# Interface mutations in an antibody Fv modelled against ArsC2

A leucine on a surface loop of the bacterial arsenate-mycothiol transferase ArsC2 marks the site addressed here, meeting both variable domains of an antibody Fv. All structures and binding outcomes below come from computed models of the complex, not from measurement.

Target sequence: MTKILILCTGNTCRSQMAEGFLKSFDSELEVYSAGVKPESMVNPNAIKVMNELGIDISGGKPQDVNEFIKDSFDYVITVCDNAKETCPVFLGDVKEQLHIGFEDPADAAGTDEEILSVFRKIRDEIKVEFTRFYRGKIKNQDG

Starting Fv: VH: QVQLVQSGAEVKKPGASVKVSCKAFGYTFTDYFIHWVRQAPGQGLEWVGWINPYNGRTNYAQKFQGRVTMTRDTSISTAYMELSRLRSDDTAVYYCARTEIALGNFDIWGQGTMVTVSS VL: DIQMTQSPSSVSASVGDRVTIACRASESLRHGVNWYQQRPGKAPQLLIYATKELESGVPSRFSGSGSGTDFTLTINSLQPEDFATYYCQQLYKKLATFGGGTKLEIK

A model of the two together, with the target as the first chain:
Amino acid sequence: MTKILILCTGNTCRSQMAEGFLKSFDSELEVYSAGVKPESMVNPNAIKVMNELGIDISGGKPQDVNEFIKDSFDYVITVCDNAKETCPVFLGDVKEQLHIGFEDPADAAGTDEEILSVFRKIRDEIKVEFTRFYRGKIKNQDG
Amino acid sequence: QVQLVQSGAEVKKPGASVKVSCKAFGYTFTDYFIHWVRQAPGQGLEWVGWINPYNGRTNYAQKFQGRVTMTRDTSISTAYMELSRLRSDDTAVYYCARTEIALGNFDIWGQGTMVTVSS
Amino acid sequence: DIQMTQSPSSVSASVGDRVTIACRASESLRHGVNWYQQRPGKAPQLLIYATKELESGVPSRFSGSGSGTDFTLTINSLQPEDFATYYCQQLYKKLATFGGGTKLEIK
Repeated sequence: MTKILILCTGNTCRSQMAEGFLKSFDSELEVYSAGVKPESMVNPNAIKVMNELGIDISGGKPQDVNEFIKDSFDYVITVCDNAKETCPVFLGDVKEQLHIGFEDPADAAGTDEEILSVFRKIRDEIKVEFTRFYRGKIKNQDG
Repeated sequence: QVQLVQSGAEVKKPGASVKVSCKAFGYTFTDYFIHWVRQAPGQGLEWVGWINPYNGRTNYAQKFQGRVTMTRDTSISTAYMELSRLRSDDTAVYYCARTEIALGNFDIWGQGTMVTVSS
Repeated sequence: DIQMTQSPSSVSASVGDRVTIACRASESLRHGVNWYQQRPGKAPQLLIYATKELESGVPSRFSGSGSGTDFTLTINSLQPEDFATYYCQQLYKKLATFGGGTKLEIK
């Protein structure tokens, strides 16, 4: 069973959505997400836009990455936007460490609909990149 | 109170070995990595390596491969660094420090252990 | 391995001055840098982590900034207790690297 950790700062938006996508792709994957400074709850806008695709992430809980010092992973994937924020490193046991960065939709400002539009954009980018990861690394598909 | 307390100063001859201890207080020892960092007199900080106290895995700076061994005893919350085939340029203060798994910062340091290597 | 170059190696300044210390990495750092203060005869102390985050108990006159390969520590309105040696540090792919240090001396 392939074990995957998706790592971000707050673990409320990008990493939660990515976890949701990977779990939806393959129920045989063991997927977790965590943050270096976890916030209290999954962002409601992330929950809403994932629900639009039929993926329920409302049961997620932001987790501290230090809880995973005892675990071994096949992949650890950081998803922070390196242009605007410092990406965490993972010192624990991992076979392959990757970076697939996205803008933080939690920074969006404007009307509720403008904010949701940003969440949808980032959600869709995450879907594309994590589909590519899944097909290329997990399924080992040449296409 | 969170702290790391190291063993006392050592005087060694070239070719000998030294084993420095680092005891953790006030936190769960196996939840943080222990790093070893040394400082020769009048010089900067030089990283030696780390140990994961939970599983005993280590990673050493290339310069120390083959001469350093890091171990721990979880029953007494203590990490150890042993440096073998000592040379005069191993004379330094040796620090232990802990890190969080994903920040890579050394938030708590031991007081240091002076190791003097002289003939 | 990533090389960390600090500049200047030393600086003389007066109480009340503003001092900036630079740290340059040999390759871009997504994970940023950490900054330490070391007073003579003492262990280093963490000042700043993740490039700009102040450690608990560190005065607000300290600040960090930078991205990519270029990082700075700034001390505004120097106090007598700030005369010490400062180190930048990074940890990537399980390897840690320190800069060479910057000694801040009273003028």

Numbering runs sequentially along each chain and follows no antibody scheme. Binder residues carry the label VH or VL, and all others belong to the target.

The leucine, target L91, initially lies against VH F33, VH I101 and VL L91. VH also covers V65, N66, I69 and K70, while VL reaches N82, T86, C87 and V89. Each mutant is built on and compared with the template, the best design so far.

## VH T99->L, VH I101->W and VL G32->H

This mutant is predicted to be a far weaker binder than the template. In CDR-H3, VH I101 contacts V65, N66, I69, F90, L91 and G92, and its backbone hydrogen-bonds to N66 and L91. VH T99 only grazes L91, as VL G32 in CDR-L1 does T86. The mutant cannot be placed reliably on the target. Three larger side chains may crowd the interface, but their effects cannot be separated.

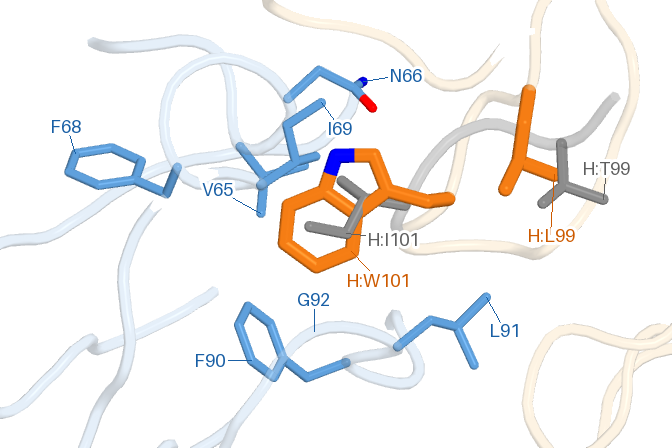
VH I101->W and VH T99->L are shown near N66, I69 and L91, with old side chains gray, new ones orange and target residues blue. Each close-up shows one of several predicted models, with close polar atoms joined by dashes; a bond that most other predictions lack is treated as absent in the text.

## VH L103->F and VL A50->I

These mutations produce much weaker predicted binding. VH L103 in CDR-H3 rests on V36, while VL A50 in CDR-L2 lies against T86 and hydrogen-bonds to it through the backbone. No dependable pose emerges for the mutant. A branched isoleucine may fit poorly where alanine approaches so closely, although it is not tested alone.

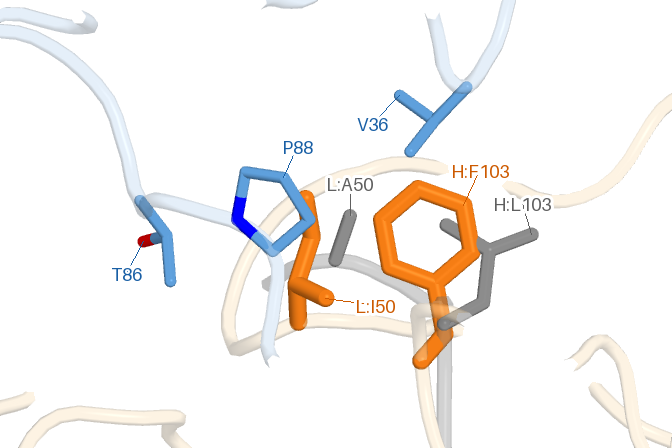
VH L103->F and VL A50->I are shown with V36, T86 and P88.

## VH I101->Y

After this mutation, the Fv is expected to lose affinity relative to the template. The isoleucine's broad set of contacts gives way to an uncertain binding position. A long, rigid phenol side chain plausibly fits badly between N66, I69 and the L91 loop.

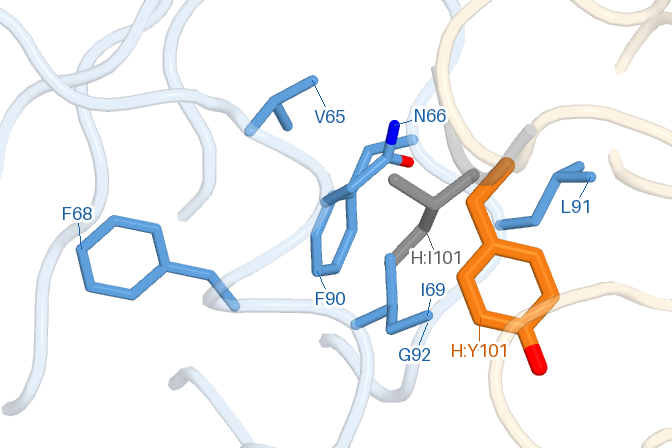
VH I101->Y is shown among V65, N66, I69, F90 and L91.

## VH Y54->D

The computed outcome is a loss of binding. VH Y54 in CDR-H2 lies against K70, and the aspartate mutant has no well-defined pose. Although aspartate could in principle pair with lysine, the result suggests that a ring along the lysine's hydrocarbon stem is worth more here than an opposite charge.

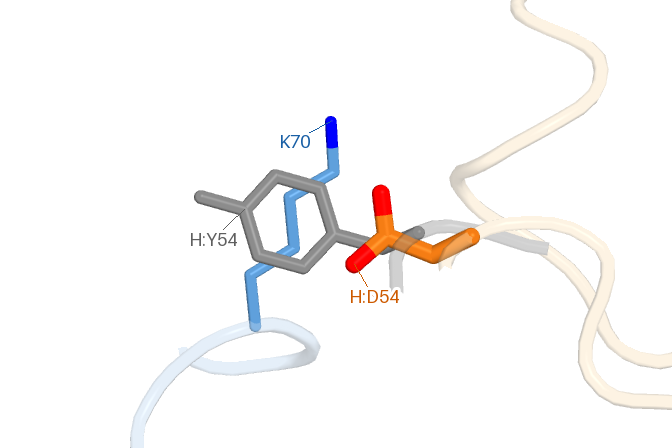
VH Y54->D is shown beside K70.

## VH H35->R, VH Y54->S and VH I101->N

Following these mutations, the modelled complex shows severely impaired binding. They remove the ring against K70 and the hydrophobic side chain against I69 and F90, and put a long cation where VH H35 of CDR-H1 brushes L91. Any of these could be costly, and the pose is too uncertain to say which.

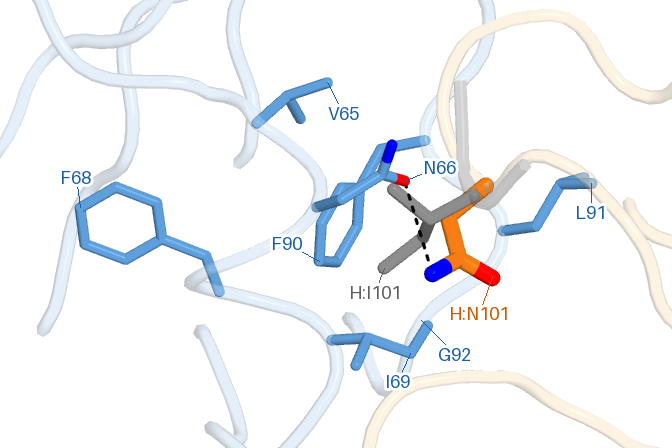
VH I101->N is shown with V65, N66, I69, F90 and L91.

## VH D31->L

Introducing this leucine in CDR-H1 improves predicted binding. The aspartate's salt bridge to K70 is replaced by glancing contacts with N66, E67 and I69, and VL R30 gains a hydrogen bond to N82 elsewhere. Exposed salt bridges often contribute little because water competes for both partners, but the leucine's faint contacts do not explain a gain by themselves. This mutant becomes the template.

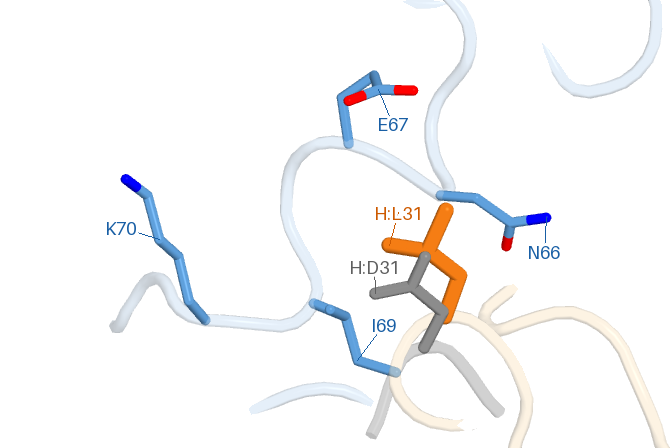
VH D31->L is shown near N66, E67, I69 and K70.

## VL H31->Y

The Fv with this CDR-L1 tyrosine is predicted to be a weaker binder than the template. The new ring keeps the histidine's contact with V89, adds P88 and hydrogen-bonds to Q97, while VL L91 and VL K94 also gain contacts. However, neighbouring VL R30 loses its packing and hydrogen bond with N82 and its backbone pairing with C87. Those losses appear to outweigh the additions, and VL H31 is retained.

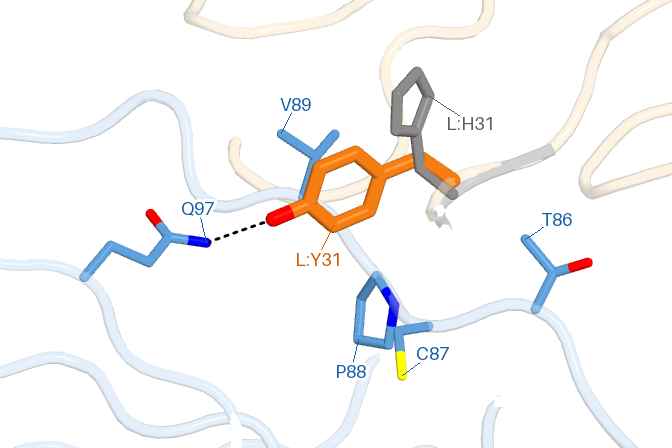
VL H31->Y is shown with C87, P88, V89 and Q97.

## VH I101->M and VL H31->V

This pair produces far weaker modelled binding. A flexible chain replaces the branched isoleucine beside I69 and F90, and a short aliphatic group replaces the imidazole on V89. Both replacements are hydrophobic, yet the mutant finds no reliable pose, and the loss cannot be assigned to either one.

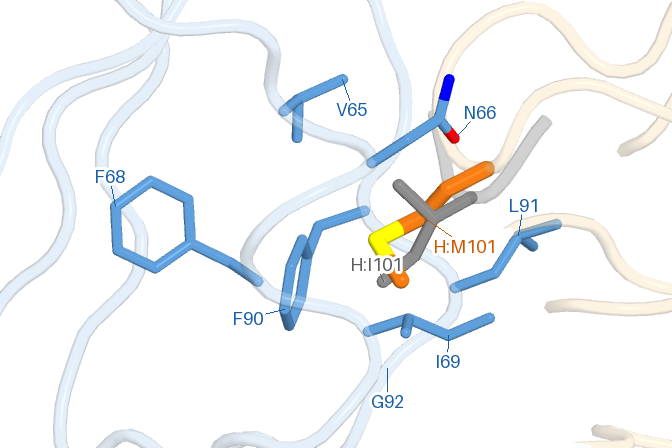
VH I101->M is shown among V65, N66, I69, F90 and L91.

## VH L103->F and VL K94->E

After these mutations, predicted affinity falls below that of the template. VH F103 keeps the contact with V36 and adds P88. In CDR-L3, VL K94 lightly touches L91 and G92, whereas the glutamate makes no lasting contact. Packing is also lost between VH E100 and N66, VH A102 and V65, and VL R30 and C87. Either the larger ring or the charge reversal may unsettle the surrounding loops.

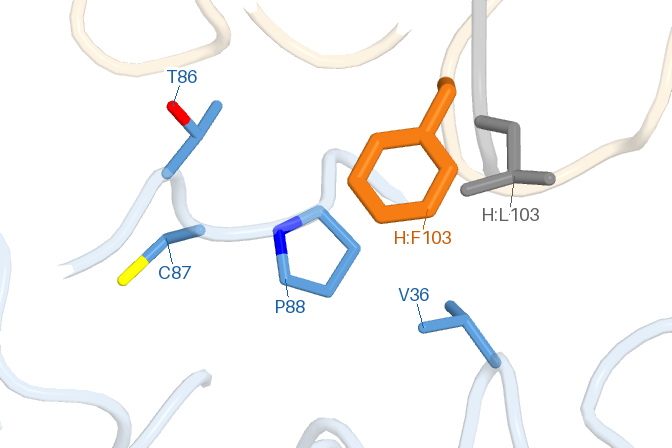
VH L103->F is shown with V36, T86, C87 and P88.

## VH N52->F and VL L91->M

The predicted outcome is a gain in binding. In CDR-H2, VH F52 meets I69 as the asparagine does, but offers it a nonpolar face. In CDR-L3, VL M91 keeps target L91 and also reaches V89. VL H31 gains hydrogen bonds to the backbone of C87 and P88, and VL K94 settles against L91.

The costs are the VH R57 salt bridge to D93 and two interactions with N66, the packing of VH E100 and the backbone hydrogen bond of VH I101. Better coverage of hydrophobic target residues probably compensates, though neither mutation is isolated. Both enter the template.

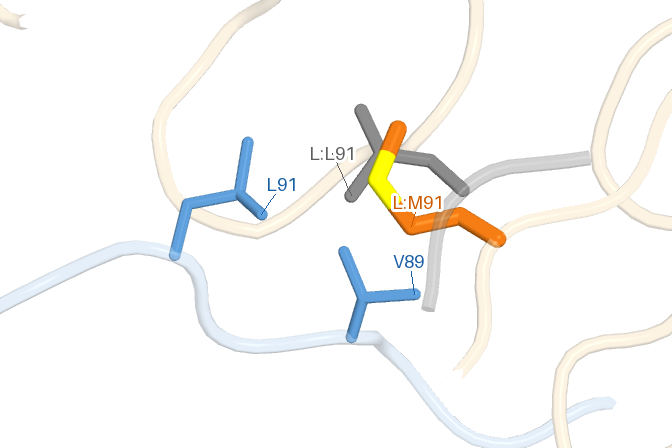
VL L91->M is shown with target V89 and L91.

## VL K94->M

Following this mutation, the complex shows greatly impaired binding in the prediction. In the current template, VL K94 lies along L91 and hydrogen-bonds to the G92 backbone. Methionine can mimic the lysine's stem but not its charged, hydrogen-donating tip. The tip therefore seems important, although the mutant gives no trustworthy pose to confirm this.

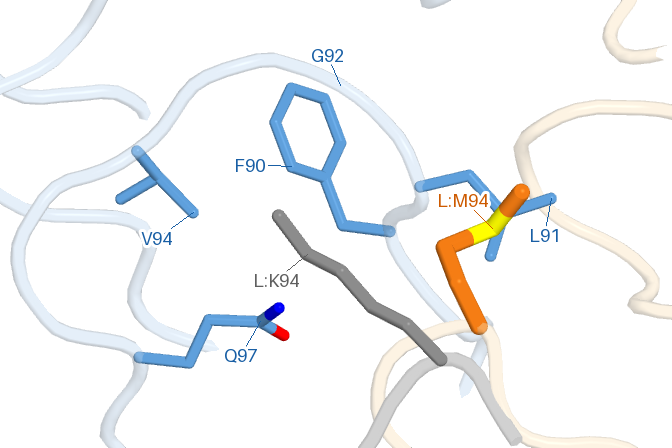
VL K94->M is laid onto the earlier design's pose, near F90, L91 and G92.

## VH I101->M and VL Y49->E

Introducing this pair brings a decline in computed binding. VH M101 keeps N66 and I69 but loses V65, F90, G92 and the backbone hydrogen bond with L91, while VH L31 gains contact with K70. At framework position VL 49, glutamate only skims K37, as tyrosine does, and forms no salt bridge. The thinner CDR-H3 contacts may contribute, but are not shown to be the cause.

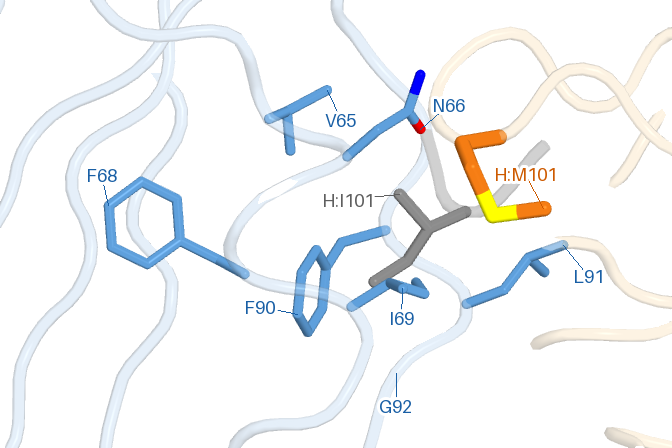
VH I101->M is shown with V65, N66, I69, F90, L91 and G92.

## VH L31->D, VH F52->N and VL R30->G

This mutant is expected to bind more weakly than the template. VL R30 in CDR-L1 contacts N82, C87 and H99 and hydrogen-bonds to N82, whereas glycine keeps only the backbone pairing with C87. Of the two reversions, VH D31 gives up firm contact with I69, and VH N52 still meets it. New interactions of VH N55 and VH R57 with D93, and of VH E100 with N66, do not make up the difference. Losing the arginine is a likely contributor, though the reversions confound it.

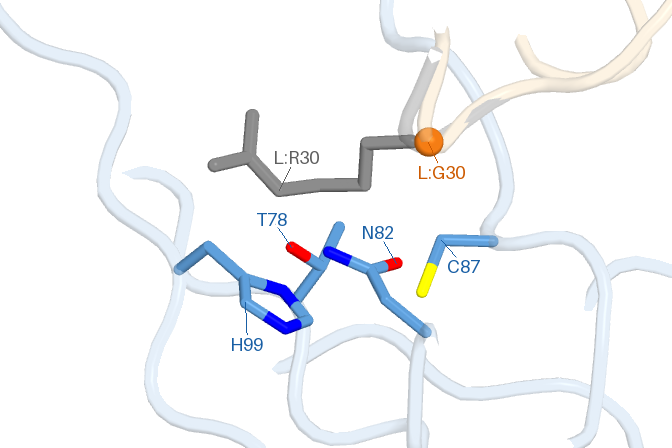
VL R30->G is shown with T78, N82, C87 and H99.

## VH L31->D, VH I101->H and VL K93->D

Together these mutations produce tighter predicted binding. VH D31 trades packing against I69 for the K70 salt bridge, and VH F52 also reaches K70. Like methionine, VH H101 keeps only N66 and I69 of the isoleucine's partners, but it adds a hydrogen bond to N66, which may suit that polar amide. Position VL 93 in CDR-L3 has no persistent target contact before or after. No single mutation can be credited, and all three are carried forward.

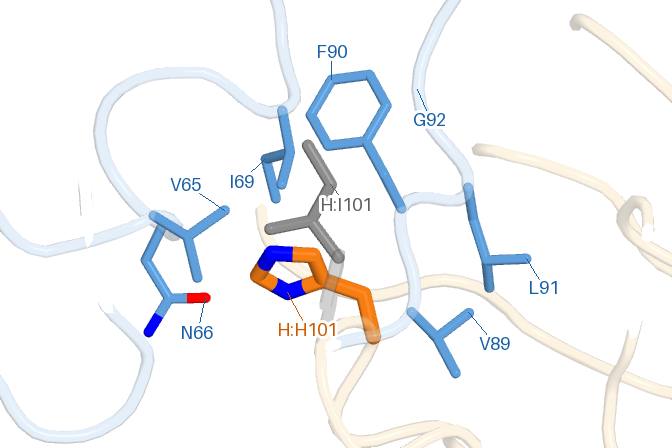
VH I101->H is shown with N66, I69, F90 and L91.

## The resulting Fv

The last mutant is the best overall and is predicted to bind far better than the starting Fv, with moderate confidence in the modelled interface. Its net mutations are VH N52->F, VH I101->H, VL L91->M and VL K93->D.

Final Fv: VH: QVQLVQSGAEVKKPGASVKVSCKAFGYTFTDYFIHWVRQAPGQGLEWVGWIFPYNGRTNYAQKFQGRVTMTRDTSISTAYMELSRLRSDDTAVYYCARTEHALGNFDIWGQGTMVTVSS VL: DIQMTQSPSSVSASVGDRVTIACRASESLRHGVNWYQQRPGKAPQLLIYATKELESGVPSRFSGSGSGTDFTLTINSLQPEDFATYYCQQMYDKLATFGGGTKLEIK

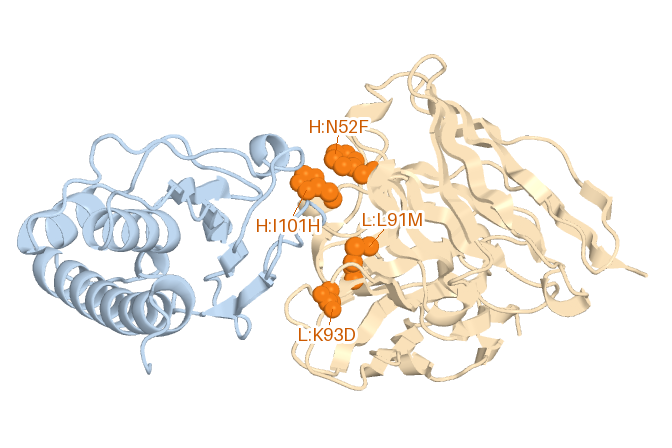
The whole final complex is shown with the target pale blue, the binder pale orange and side chains that differ from the start as orange spheres.

## What ArsC2 wants from a binder

The predictions favor nonpolar cover for V89 and L91, supplied by VL M91 and VH F33, together with hydrogen bonds to that loop's backbone from VL R30, VL H31, VH A102 and VL K94. Single mutations support keeping lysine at VL 94 and histidine at VL 31, while the case for arginine at VL 30 is less direct.

Around I69 and K70, the models favor aromatic rings at VH 52 and VH 54. VH 101 accommodates isoleucine, which packs broadly, or histidine, which hydrogen-bonds to N66. VH 31 appears to depend on context, since leucine helps alone but aspartate features in the best combination.

The predictions disfavor tyrosine at VH 101 and removal of the VH 54 ring or the VL 94 amine. Combinations containing tryptophan, asparagine or methionine at VH 101, or enlarging VL G32, VL A50 or VH L103, also fare poorly. Extra local contacts are no guarantee of better predicted binding when existing ones are lost nearby.